User: What is the target?

Model: It is glucose-6-phosphate 1-epimerase from Tessaracoccus. Its site consists mostly of loops, with a few helix and strand residues. All structures and binding outcomes here are computed, not measured.

User: The target sequence is: MSWRPGGRERLYTASDAVVGAERMWHGGIPVCAPRFGVGNGGVPFIHGLTPKVRWRTLEVTADEGRAHIVLVTDAQVMSHLPWADRFPADLRYELDVVADATTLTIGLTIASPSRDAVVEMALHPYLLTDTARTQVTGLGGVAYHDFSNGLDGVGEDPLAVARYVDRVYTEAPSTTIADGSSALRLAGQGANSVIVWNPGPGNDQVPGEEWADFVCVEYGDVKSGALTIPAGSSHLLRLSIIAG

The starting 93-residue minibinder is: RKYHFKIKHPDFTLVKQDGNVSSFRKKGSSLYVFALIEDNKLIVVVSPPSERAYKKFKDKLDDFIESLKDYAKKEYGITEVVEYLDTNSYYYR

Folding the sequences together gives this model.
Amino acid sequence: MSWRPGGRERLYTASDAVVGAERMWHGGIPVCAPRFGVGNGGVPFIHGLTPKVRWRTLEVTADEGRAHIVLVTDAQVMSHLPWADRFPADLRYELDVVADATTLTIGLTIASPSRDAVVEMALHPYLLTDTARTQVTGLGGVAYHDFSNGLDGVGEDPLAVARYVDRVYTEAPSTTIADGSSALRLAGQGANSVIVWNPGPGNDQVPGEEWADFVCVEYGDVKSGALTIPAGSSHLLRLSIIAG
Amino acid sequence: RKYHFKIKHPDFTLVKQDGNVSSFRKKGSSLYVFALIEDNKLIVVVSPPSERAYKKFKDKLDDFIESLKDYAKKEYGITEVVEYLDTNSYYYR
Repeated sequence: MSWRPGGRERLYTASDAVVGAERMWHGGIPVCAPRFGVGNGGVPFIHGLTPKVRWRTLEVTADEGRAHIVLVTDAQVMSHLPWADRFPADLRYELDVVADATTLTIGLTIASPSRDAVVEMALHPYLLTDTARTQVTGLGGVAYHDFSNGLDGVGEDPLAVARYVDRVYTEAPSTTIADGSSALRLAGQGANSVIVWNPGPGNDQVPGEEWADFVCVEYGDVKSGALTIPAGSSHLLRLSIIAG
Repeated sequence: RKYHFKIKHPDFTLVKQDGNVSSFRKKGSSLYVFALIEDNKLIVVVSPPSERAYKKFKDKLDDFIESLKDYAKKEYGITEVVEYLDTNSYYYR
């Protein structure tokens, strides 16, 4: 996925990504559902099932300066995956993406037609930035758990991210990511959690010095924020990213 | 019956015990190892955050897997082992 507001690419893609493959790479905006991280429900893998399947395209429209994409998948498509039976059996997923010259909006709807389902979900954008100069604002005073060391804390404001950062904040205020030359404003509807992540220097995840080219500021409902979707109901997680 | 892996290791920390799955993380990395017993077999799933991480920690990983095998044999009499490498984890956090 590429988004170039004002001619500037705003999404990171790792240099070791395989061109033309249909699976997720480090980069873009991964969708983590119906589990985040190790998650709940006793499965031997992370980030749920949605990263492991190809979504079906329902709609692609583009007109002057605006693109709209609708993607869908469901538990039936996932039923062949190992340990898929450890997840709610009838979940349906819709991803609605709208992009224009200033705004990228991603809406994830998870529906549970026939049963109550406990789910976690997150939208995981890799935001291109000069990481050394980047400050995240909006998380001051928000409680978090630090998964790099297992300790709890209270958010500082601004937050510098040019290091190993792996924090799950238990509230989801709007944030601003600024590196001195540009800014992105993020807001999450239906989110109760914000995750801030950068693998840091000397990391084993992205090639070379590419850790310094991005930050992830993710919106979702994860960990203690896991949701119960009642039978016959749905939940919408919508992330808006505004270039400014 | 629940098969818990109560094992201490210098390089790996238990991060969650959920049902029959014991989830471990390499200290200082997003590399995960999952252990469970199903159908009288020890199943080990390795989820490294990249191919580079997998190669970097291969020796420590092999040592930890041997510890899991020893534990399963001693505590549960389980000697058949199936190992998986989850390469999908190379492409997400």

In the first trial, binder R25, on strand 2, hydrogen-bonds to target Y164 and salt-bridges D166. Which way does affinity move with R25K?

Model: It is predicted to stay put, so the parent sequence, the best design so far, stands. Lysine only grazes target Y164, but the pose shifts and binder R52 meets target P207, perhaps compensating.

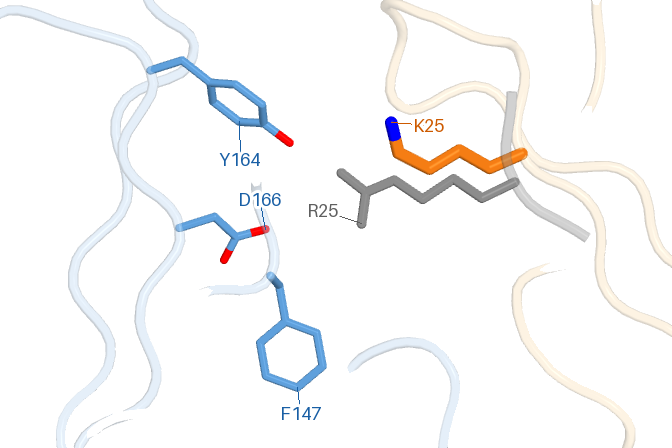
R25K near target F147, Y164 and D166, with the old side chain gray, the new orange and target residues blue. The close-ups each come from a single predicted structure, whose polar contacts are dashed; the text counts only contacts that most of the models share.

User: Binder L36, on strand 3, touches target P44, and binder loop residue Y91 touches target R23 and W25. Does L36M+Y91F give better affinity?

Model: No, predicted affinity is about equal, and neither substitution stays. Methionine adds target W83 while phenylalanine makes only glancing contacts, so gain and loss may cancel.

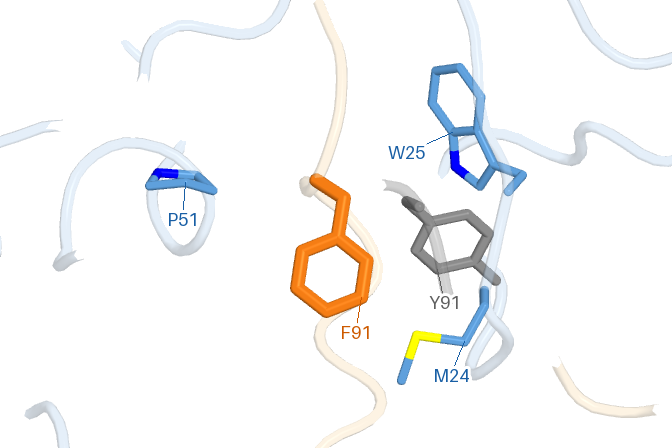
Y91F near target M24, W25 and P51, with the old binder overlaid on the new pose.

User: Binder F34, on strand 3, rests against target P44 and F45. What is expected of R25W+F34V, which also replaces the arginine bonded to target Y164 and D166?

Model: Binding is likely greatly impaired. No reliable pose emerges, and neither substitution can be blamed alone.

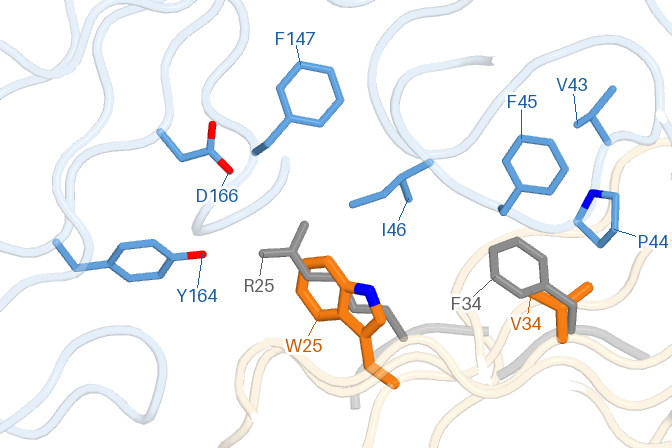
R25W+F34V near target P44, F45, Y164 and D166.

User: The binder's terminal R93 contacts target H47, D166 and W197. Is binding stronger or weaker with F34V+R93K, which again removes the ring from target P44 and F45?

Model: Far weaker, by prediction, again without a dependable pose. Both trials share F34V, suggesting that valine is too small there, though neither isolates it.

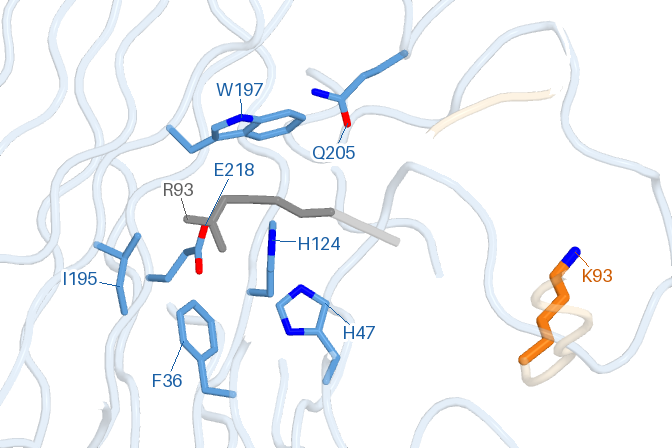
R93K, overlaid on the earlier pose, near target H47 and W197.

User: Binder D18, on strand 1, hydrogen-bonds to the backbone of target G41 and G42. How does D18E stack up against the parent sequence?

Model: Ahead in predicted binding, so it is carried forward. Glutamate touches both glycines and bonds to G41, while binder R25 trades target D166 for the F147 backbone. The longer acid may fit this loop more comfortably.

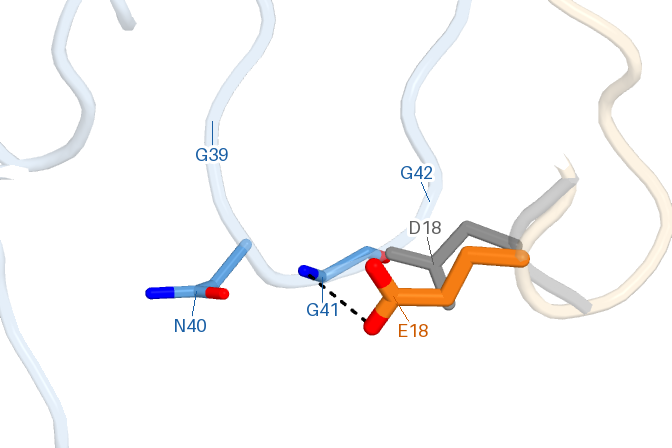
D18E beside target G39, N40, G41 and G42.

User: Binder V21, on strand 2, touches target G42, V43 and P44, and binder L36 shares that proline. Where does affinity go with V21Q+L36V?

Model: Sharply downward in the prediction, with no trustworthy pose. A polar glutamine and a shorter valine may spoil the nonpolar packing around target P44.

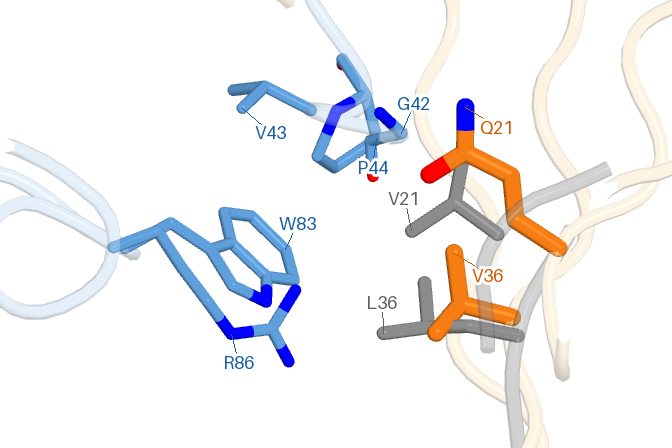
V21Q+L36V near target G42, V43, P44 and W83.

User: Binder R25 now bonds to target F147 and Y164, and binder loop residue S50 contacts target D204 and Q205. Does R25Y+S50T improve affinity?

Model: No, predicted affinity is poorer. Threonine keeps serine's partners and adds target H26, but tyrosine finds no lasting contact, making arginine's lost bonds the likelier cause.

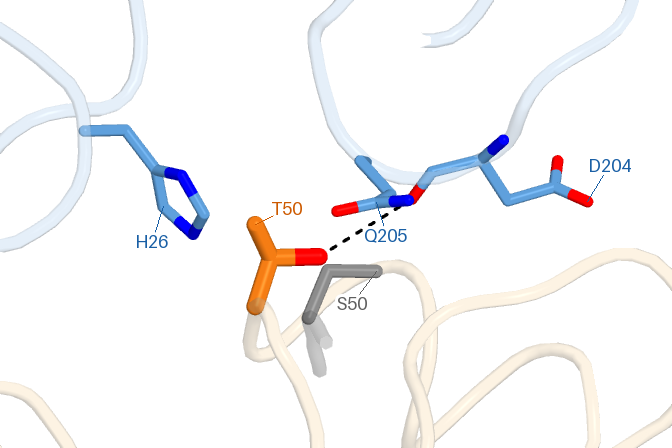
S50T near target H26, D204 and Q205.

User: Binder F34 now lies against target V38, P44, F45 and I46. What is expected of R25K+F34Y, which also changes the arginine at target F147 and Y164?

Model: Binding is likely impaired relative to the parent sequence. Lysine holds no steady partner and tyrosine loses target I46. Either loss could matter.

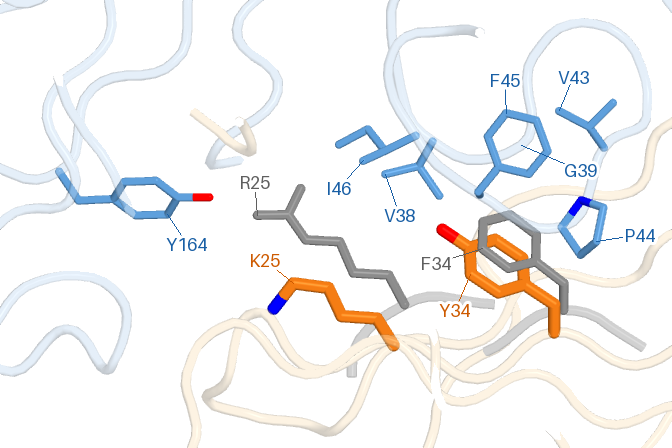
R25K+F34Y near target V38, P44, F45, I46 and Y164.

User: Binder E18 sits against target G41 and G42. Is binding stronger or weaker with E18Y?

Model: Weaker, as modelled. Tyrosine bonds to the backbone of target N40 instead of G41, the pose shifts, and binder Y92 leaves target P30 and P51. The ring may be too bulky for the earlier fit.

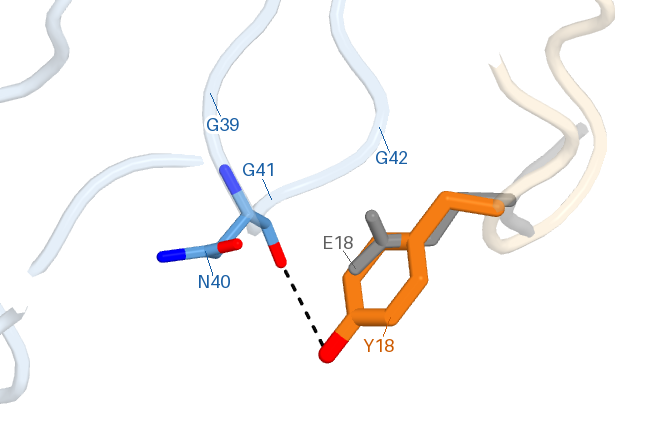
E18Y beside target N40, G41 and G42.

User: Binder loop residue S29 hydrogen-bonds to target D204, and binder R52, on helix 1, to the backbone of target N203 and V206. How does S29I+R52Y compare?

Model: It is ahead on predicted binding and becomes the parent sequence. Isoleucine lies against target D204 and Q205, and tyrosine against D204. Packing may serve this loop better than the old hydrogen bonds, though the credit cannot be divided.

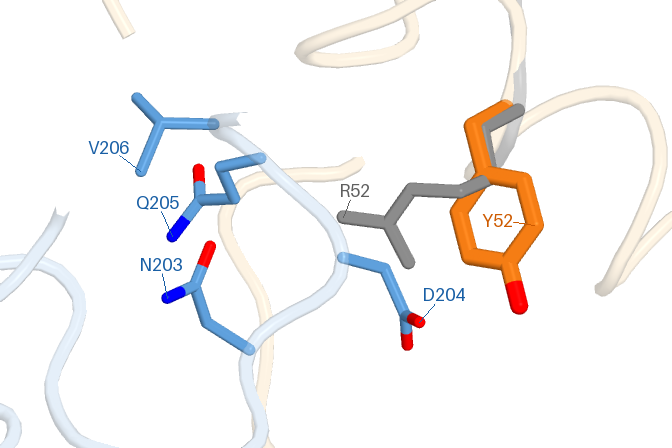
R52Y near target N203, D204, Q205 and V206.

User: Binder F57, on helix 1, touches target D204, and binder loop residue Y90 contacts target R23 and H26. Which way does F57H+Y90M move affinity?

Model: Upward, by prediction, and both substitutions are kept. Histidine still touches target D204 and adds hydrogen bonds to the N203 and D204 backbone, while methionine has no settled contact. Binder I29 and S30 also gain bonds to target Y164. A polar ring plausibly suits exposed backbone, but it is not tested alone.

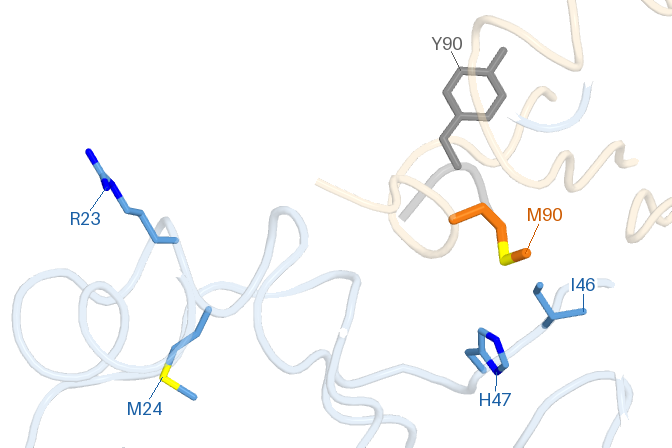
Y90M near target R23, M24, I46 and H47.

User: Binder loop residue K6 has no steady partner, while R25 now engages target F147, Y164 and D166. Does K6Q+R25K give better affinity?

Model: No, computed affinity is far poorer. Glutamine remains unengaged, lysine just brushes target Y164, and binder K16 loses its packing with target V38 and its bond to G39. Losing arginine's network may contribute, although R25K alone is tolerated in the starting design.

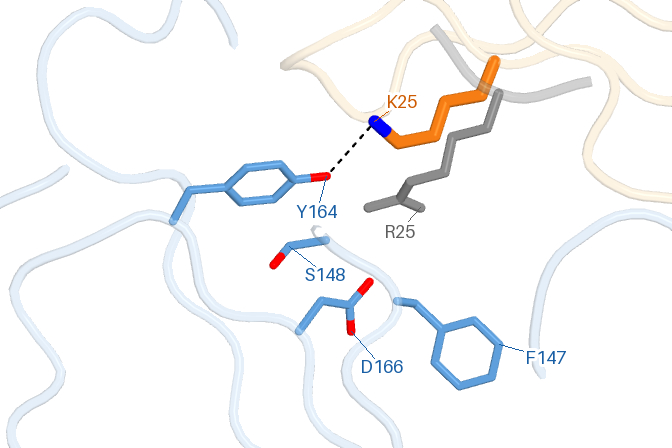
R25K near target F147, S148, Y164 and D166.

User: Binder F34 still covers target V38, P44, F45 and I46, while binder R93 now lacks a stable contact. What is expected of F34Y+R93W?

Model: Binding is likely severely impaired. Tyrosine again loses target I46, and in a shifted pose tryptophan meets target M1, I69, L71, L95 and V97, outside the site. Both F34Y trials hint that a hydroxyl suits the nonpolar patch poorly.

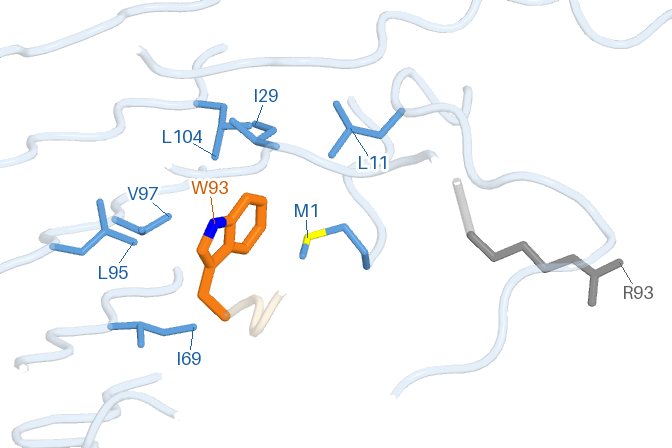
R93W near target M1, I69, L95 and V97, with the old binder overlaid on the new pose.

User: Binder loop residue Y92 touches target Y126, and binder R25 retains target F147, Y164 and D166. Is binding stronger or weaker with R25K+Y92F?

Model: Neither; it is predicted to be about equal, so the parent sequence stays. Lysine bonds only to target Y164, and phenylalanine has no persistent contact. The contacts do not explain why these losses are tolerated.

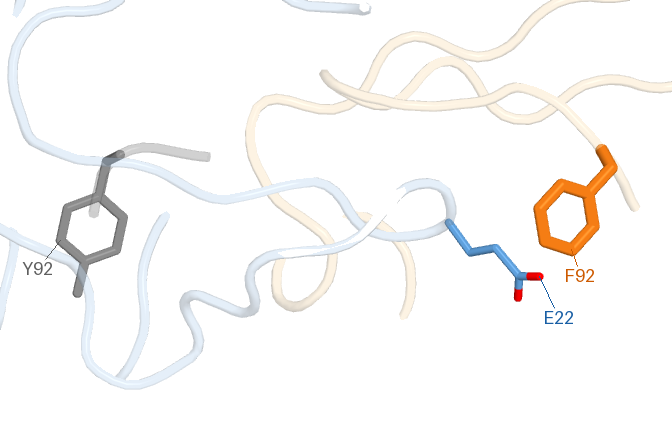
Y92F near target E22, with the old binder overlaid on the new pose.

User: Binder loop residue K2 makes no regular contact. How does K2E+R25K stack up, again replacing the arginine at target F147, Y164 and D166?

Model: Far behind in predicted binding. Glutamate finds no partner and lysine bonds to target Y164, but the pose shifts and binder I29 and S30 lose their backbone bonds to that tyrosine. Since R25K is sometimes tolerated, the charge reversal or the combination may be responsible.

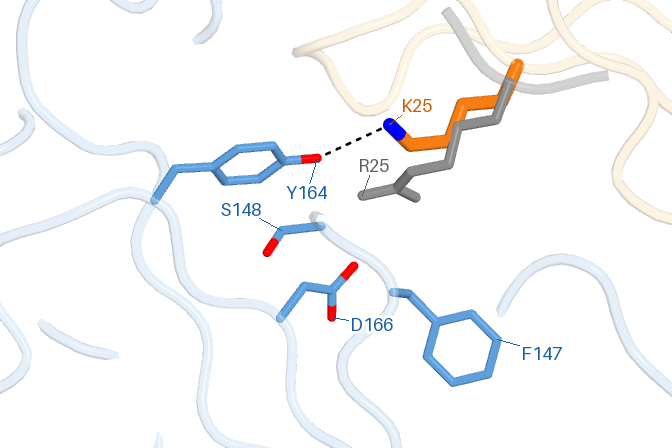
R25K beside target F147, S148, Y164 and D166.

User: Which design is best overall?

Model: D18E+S29I+R52Y+F57H+Y90M, which has a confidently modelled interface and is predicted to bind far better than the start. Its sequence is: RKYHFKIKHPDFTLVKQEGNVSSFRKKGISLYVFALIEDNKLIVVVSPPSEYAYKKHKDKLDDFIESLKDYAKKEYGITEVVEYLDTNSMYYR

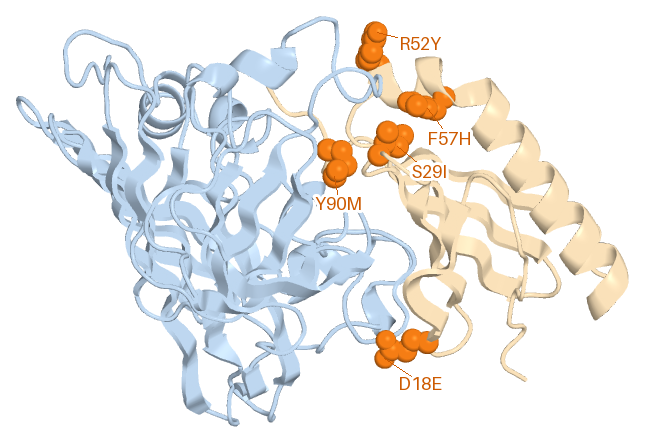
The final complex, with the target pale blue, the binder pale orange and side chains that differ from the start as orange spheres.

User: What does this target want from a binder?

Model: The predictions favor a nonpolar sheet face, with binder V21, F34 and L36 around target P44, and binder I43, V45 and Y84 against target W83. At the target's glycine-rich loop, they prefer glutamate at binder position 18 to aspartate or tyrosine. Along target N203 to P207, they favor binder I29 and Y52 for packing and H57 for backbone hydrogen bonds, though each arrives as part of a pair. Arginine is the safest choice at binder position 25, facing target Y164 and D166, where lysine gives mixed results.

They disfavor aromatics at binder position 25, valine or tyrosine at 34, and V21Q+L36V, all judged from paired substitutions. Binder K2, K6 and R93 also deserve caution: they lack steady contacts in the final design, yet every pair that changes one is predicted to bind far worse.